# A nanobody interface on an ASCH domain-containing protein

The target is an ASCH domain-containing protein from Paenibacillaceae, possibly a single domain of it, with the sequence: MLFKGYILEGIANSTISLAFRRWSKARVKKGSQLHTSIGLIEIMSIVIVADTEITESDVVLAGFSTRSALFKELDSFSQEGDIYRIGVSRVGADPREELRERDILTDAEWSNLLIRLGRLDRASSSGPWTSEFLKLIDKHPGVRSTELAAAIGWETEKLKLNVRKLKNLGLTISLGTGYQISPRGKALMDKF

The starting binder is a nanobody of 118 residues: QVQLQESGGGLVQAGGSLRLSCAASGSTYGIVFTGWYRQAPGKEREFVAAIELGGDTKYADSVKGRFTISRDNAKNTVYLQMNSLKPEDTAVYYCAVKGWFSLTKLYWGQGTQVTVSS

Co-folded model of the target and the binder:
């Protein structure tokens, strides 16, 4: 199953979440993962539909401006066989963007996050730092990294490297200047 | 609000064994470190053993090979198995915990007496 470049762009930015094919038999199944230029795309659903079941919303979510354009493309695949409505998504939205928005965690997920933070703290020759960095960023959103580093007596490049580790856990967001706490980071801070 | 309850102390002959327990109640997901410390009469409180949230353990040199720290997550309890006890191990043994948000502050239990007779 192949996609045109503009369809891949629409899948990447979440404006496209459907694909339509006419096949004599299904060529993909729910859970199939497709390697593309935008990464992995997963088949979220596959359903046989009548042409009357294709809504105007479906047309838009498939990346077409008109119903006529959709059916013209269906006819280019096959003149015979069933119409398949296929739910598609890139595997995870940008993992860092999705992770930063996950602010409702189970106790096991919180424990796993604390274990990871503990490993970062133990690996530091400057001593434990993760809770203090999150406090600093929460208190001073948008402050330059040079000023943050000076306030806590850290070398600026080392602070920036360590904040990137927190960002990779979804706890911080980089701004044009400085940083802010993410929804996930705020939930962690509010837990204690 | 974490509450710590220690148990398992007592009198034992040299070469014997005891198992200390530290039961934590309240919110335990914020605890990242649980340690055992001891204080003999006239001495400063000293580190004995610790277990971190991820399972990593640490021991004072004086107890390595004789003491084993472990955790039962279902019971929210940390154990100190003390084998090959010596009179020098006589002390009040304290459980202590650290929370992630306050990594420099220990929260202490009340202590349990261990006495090793010769």

The site is a largely helical surface formed by target residues between D107 and K135 and between L188 and F192. Residues are numbered sequentially along each chain, without an antibody numbering scheme. All structures and effects described here are computed, and none is measured. Each round mutates the running best, initially the starting nanobody, which has no reliably modelled position on the target.

## The three binding loops

Round 1 combines G30->I/F101->W, in the binder's CDR1 and CDR3. With these mutations in place, predicted binding is weaker than for the starting design. Both add hydrophobic bulk, but neither design settles into a dependable pose, so contacts cannot explain the decline or assign it to one mutation. The pair is dropped.

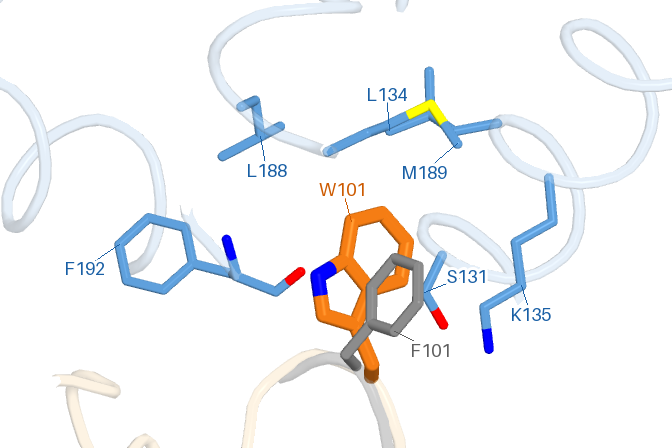
F101->W near target S131, K135, M189 and F192, with the old side chain in gray, the new one in orange and target residues in blue. Here and below, any dashes link polar atoms that lie close in one sampled model; the text follows the consensus of the predictions, so the two can differ.

Round 2 makes D56->F in CDR2, and the variant is predicted to associate far more readily than the running best. A well-defined complex now appears, with F56 lying against target R122. Aspartate might seem the natural partner for arginine, but an aromatic ring can cover its aliphatic stem or stack with its flat guanidinium group, and such a contact plausibly anchors the loop. D56->F is carried forward.

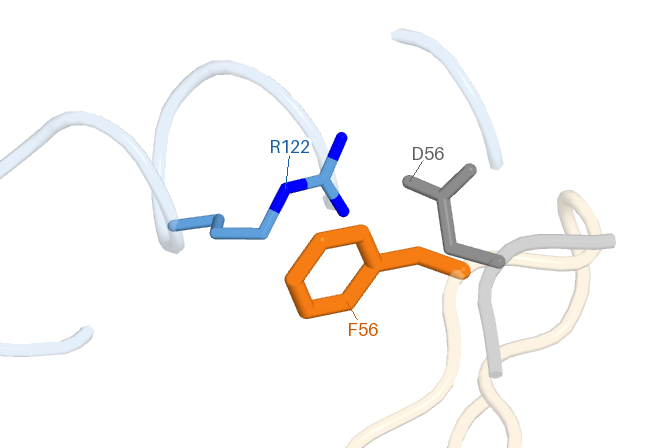
D56->F beside target R122.

In round 3, the binder bearing F56->E is expected to engage the target far less tightly than the running best does. The ring contact with R122 is gone and the pose becomes uncertain. Glutamate reaches farther than the original aspartate yet also fails to settle the complex, suggesting that opposite charge cannot stand in for the ring. F56 stays.

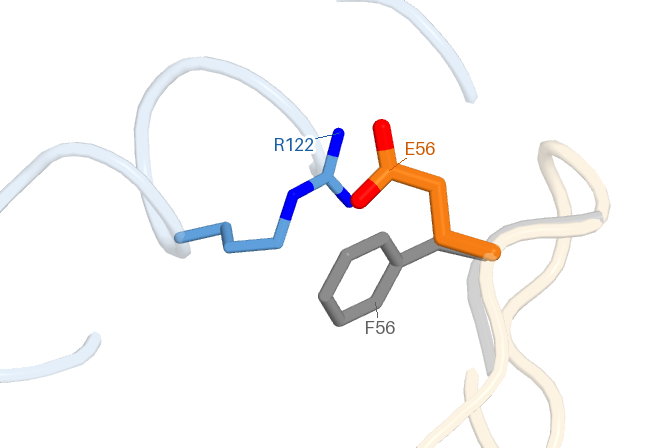
F56->E beside target R122, with the variant laid onto the earlier design's pose.

## CDR1 and CDR2 along the helical face

Round 4 tests Y29->K in CDR1, and predicted binding moves neither up nor down appreciably. Binder Y29 hydrogen-bonds to target D107 and rests against D107, W110, K191 and F192. Lysine trades all of this for a salt bridge with D107. The ion pair may offset the lost packing, or the position may simply contribute little. Y29 is retained.

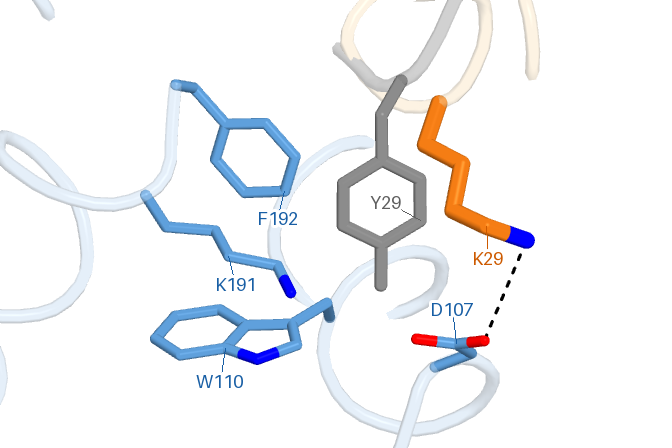
Y29->K among target D107, W110, K191 and F192.

With Y29->R in place in round 5, modelled binding is again about the same as for the running best. Arginine keeps contact with target W110 and K191, but loses D107 and F192 and brings its positive charge close to that of K191. That even this is tolerated suggests a permissive position. The mutation is not kept.

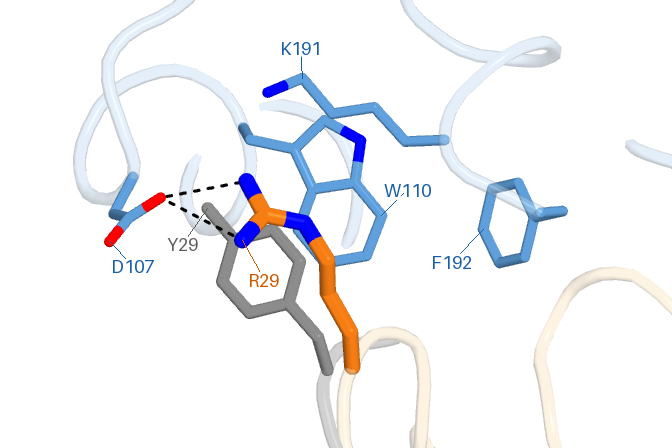
Y29->R among target D107, W110, K191 and F192.

Round 6 introduces L53->D in CDR2, giving a variant predicted to associate far less readily than the running best. Binder L53 nestles against target L114 and I115, whereas with aspartate the complex can no longer be placed reliably. A carboxylate is costly to strip of water, and these hydrocarbon side chains offer it no polar partner, which probably accounts for the loss. L53 stays.

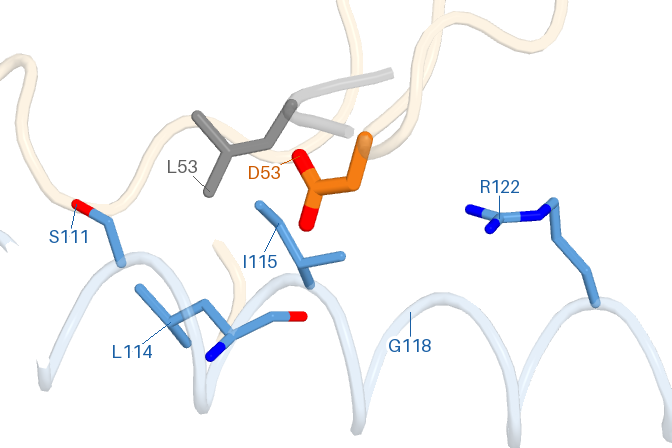
L53->D near target S111, L114, I115, G118 and R122.

The binder bearing L53->V, in round 7, is computed to engage the target less tightly than the running best does. Valine still touches target I115 but no longer reaches L114, and a new contact between binder W100 and target F192 does not make up the difference. Taken with the aspartate result, this implies that nonpolar character preserves the pose while the length of leucine completes the fit. Leucine is retained.

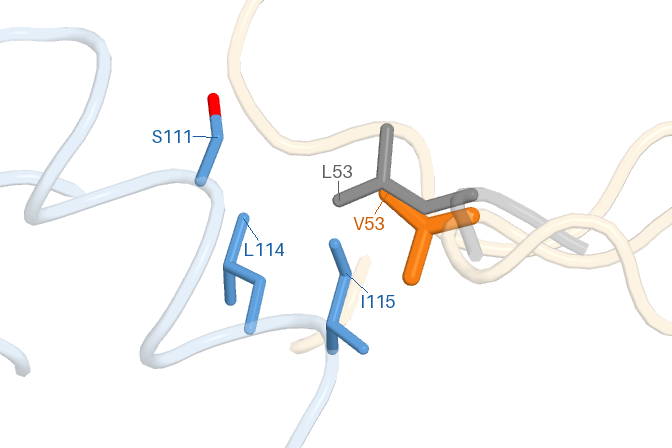
L53->V near target S111, L114 and I115.

Round 8 makes F56->V, and predicted binding falls steeply. The contact with target R122 disappears along with any dependable pose. Valine is hydrophobic but short and branched, so hydrophobicity alone seems insufficient here without the reach or flat face of a ring. The mutation is discarded.

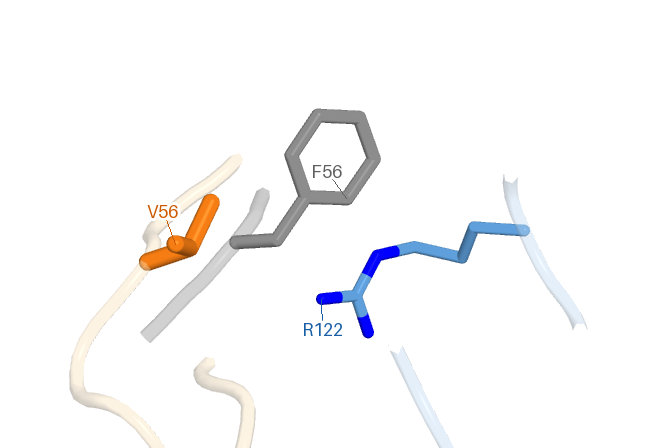
F56->V beside target R122.

With Y29->T in place in round 9, binding is expected to be about the same as for the running best. Threonine gives up the hydrogen bond to target D107 and the broad packing of tyrosine, and only grazes F192. Since so much contact can be removed at no evident cost, Y29 probably adds little net stability despite its many neighbours. The running best is unchanged.

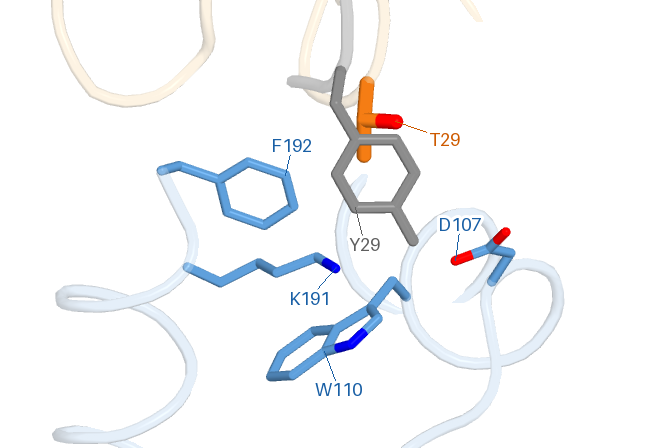
Y29->T among target D107, W110, K191 and F192.

Round 10 tests F56->Q, and this variant is modelled as associating far less readily than the running best. Once more the ring on target R122 is lost and the pose is unresolved. Glutamine is fairly long and uncharged, so the earlier acidic variants are unlikely to suffer from charge alone. What aspartate, glutamate, valine and glutamine all lack is an aromatic surface. F56 stays.

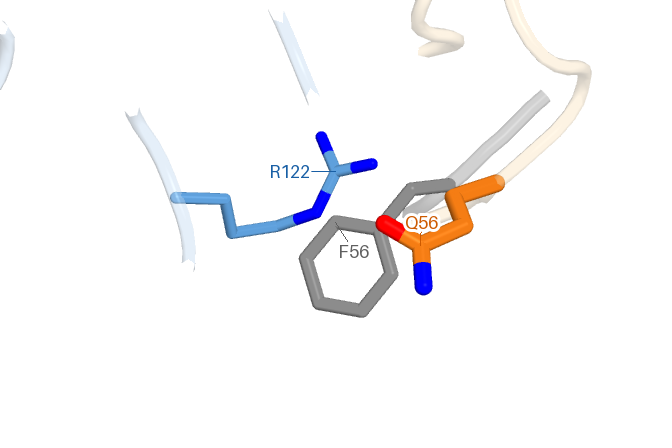
F56->Q beside target R122.

In round 11, the binder bearing V32->L/F56->W is predicted to engage the target less tightly than the running best does. In CDR1, V32 contacts target L114, whereas the longer leucine meets G118 instead. Tryptophan still lies against R122 and the pose survives, consistent with a preference for a ring at binder position 56. The decline could come from the shifted CDR1 contact, the larger ring or both, and neither mutation is kept.

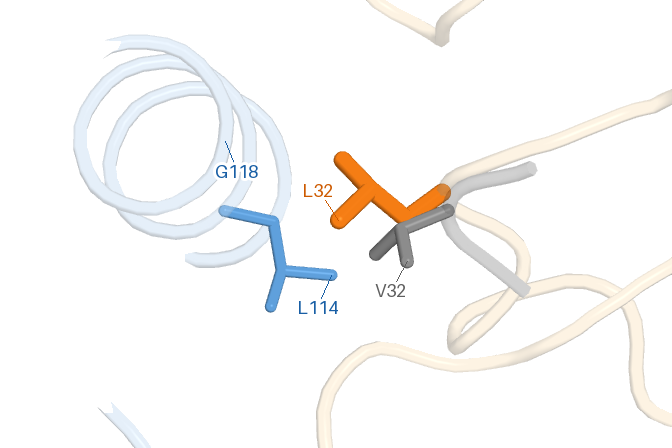
V32->L near target L114 and G118.

Round 12 introduces G54->K in CDR2, and computed binding drops sharply. Binder G54 only brushes target I115, yet with lysine the complex loses its defined arrangement. A long cationic side chain may crowd I115 or be repelled by nearby target R119, or the loop may need a backbone conformation that favors glycine. These explanations cannot be separated, and G54 is retained.

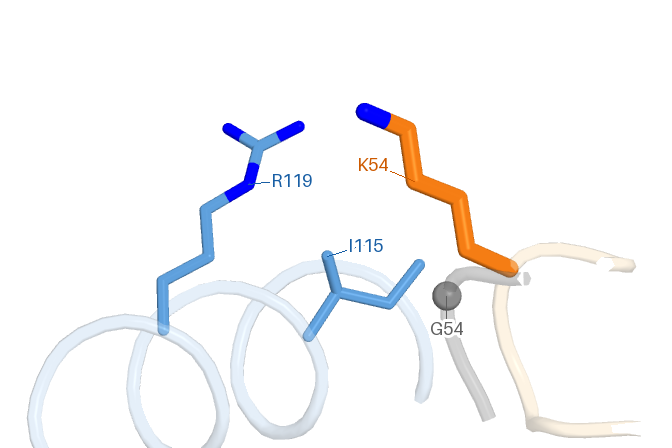
G54->K near target I115 and R119.

## CDR3 and the adjacent CDR1

With F101->S in place in round 13, predicted binding is stronger than for the running best. Binder F101 makes a backbone hydrogen bond to target K135 and leans on K135, M189 and F192. Serine keeps the hydrogen bond and sheds the packing, so the contacts alone do not explain the gain. A small side chain may let CDR3 seat more comfortably, an idea compatible with the tryptophan variant of round 1, although that round also changed G30. F101->S is carried forward.

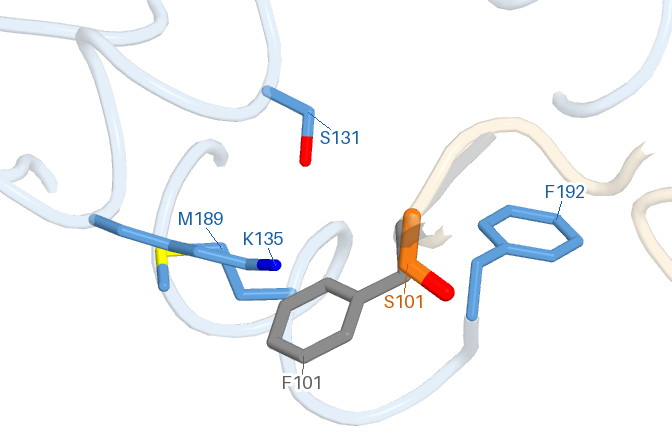
F101->S near target S131, K135, M189 and F192.

Round 14 combines Y29->L/S102->D, and the variant is predicted to associate more readily than the running best. Leucine keeps the packing against target D107, W110 and F192, while giving up the hydrogen bond to D107 and the contact with K191. Binder position 102 has no persistent target contact as either serine or aspartate. Elsewhere, binder S101 gains a backbone hydrogen bond to target S131, and binder W100 loses contact with M189. Leucine may suit the aromatic patch, or aspartate may adjust CDR3 indirectly, but neither is tested alone. Both mutations are carried forward.

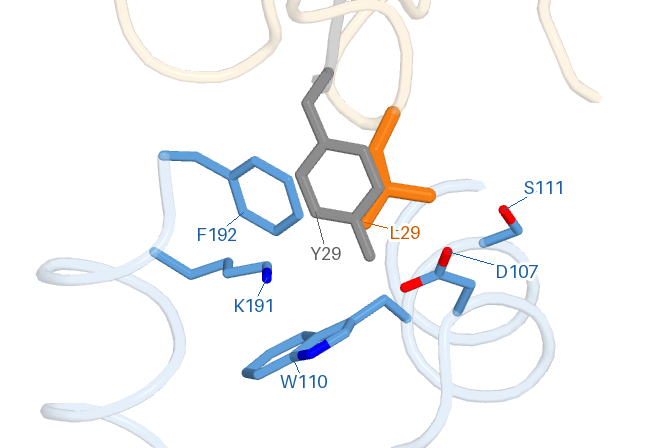
Y29->L among target D107, W110, S111, K191 and F192.

The binder bearing G30->V/V32->W, in round 15, is expected to engage the target far less tightly than the running best does. Beforehand, binder G30 lightly touches target L114 and F192, and V32 sits against L114. Afterwards, no reliable pose remains. Both mutations enlarge CDR1 where it approaches the target, so crowding is a reasonable inference, though either could be responsible. The pair is dropped.

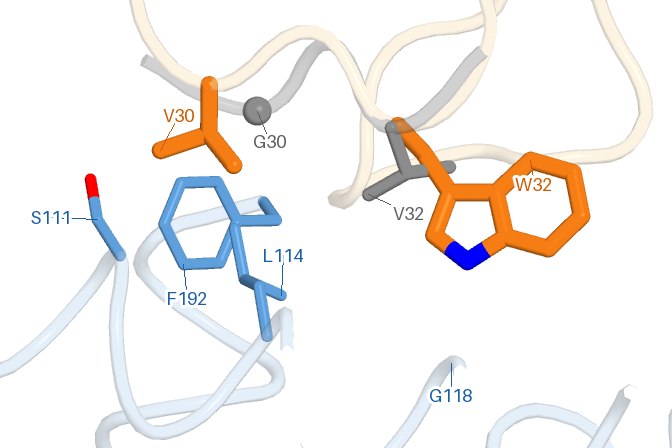
G30->V/V32->W near target S111, L114, G118 and F192, with the variant laid onto the earlier design's pose.

Round 16 makes G30->F, and predicted binding declines greatly. The ring turns the glancing contacts of glycine with target L114 and F192 into real packing, and binder W100 also gains contact with F192. Binder L29, however, loses W110. The added bulk may displace CDR1 or restrict a backbone that relies on glycine, which would also fit the earlier pairs containing isoleucine or valine here. G30 stays.

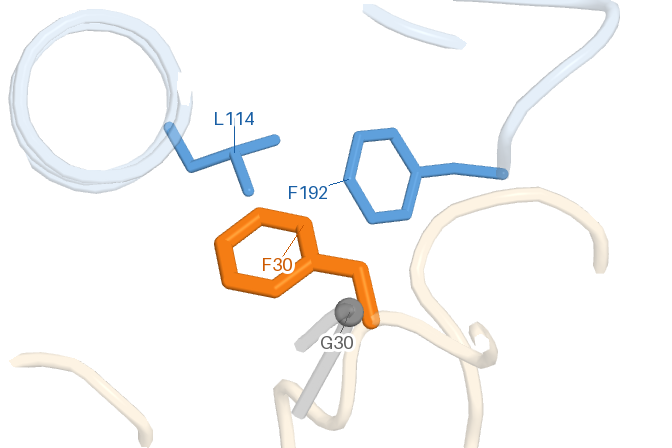
G30->F near target L114 and F192.

## The assembled interface

The best design overall comes from round 14 and carries Y29->L/D56->F/F101->S/S102->D. It has a confidently modelled interface and is predicted to bind far more strongly than the starting nanobody. Its sequence is: QVQLQESGGGLVQAGGSLRLSCAASGSTLGIVFTGWYRQAPGKEREFVAAIELGGFTKYADSVKGRFTISRDNAKNTVYLQMNSLKPEDTAVYYCAVKGWSDLTKLYWGQGTQVTVSS

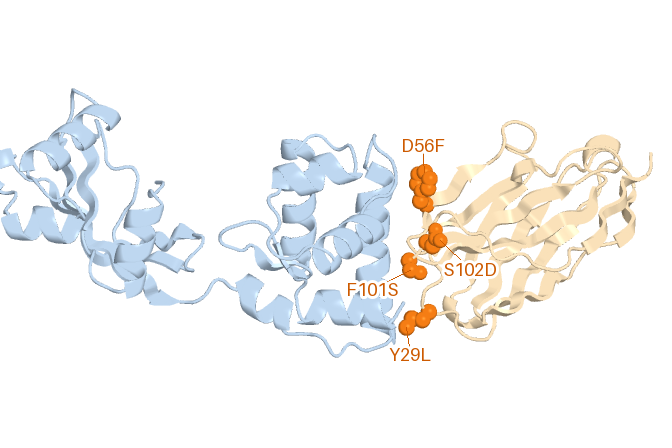
The whole final complex, with the target in pale blue, the binder in pale orange and the side chains that differ from the start as orange spheres.

The predictions favor a binder that covers the target's hydrophobic helical face and presents an aromatic ring to R122. Phenylalanine at binder position 56 supplies that ring, while binder E52 forms a salt bridge with the same arginine. Target L114 and I115 favor a nonpolar side chain of leucine's length at binder position 53, with V32 also resting on L114.

In CDR3, binder W100 lies against target L114, L117, S131, L134 and L188 and hydrogen-bonds to T130, and binder L103 contacts target P128. These two residues, like E52, are never varied, so their importance is inferred from the model alone. Position 101 does better with serine than with phenylalanine, using its backbone to hydrogen-bond to target S131 and K135. Position 29 tolerates varied side chains, and leucine is favored only in combination with D102.

The predictions argue against non-aromatic residues at binder position 56, a shorter or acidic side chain at 53, lysine in place of G54, and bulk in place of G30. Enlarging V32 also looks unpromising, although it is tested only alongside other mutations.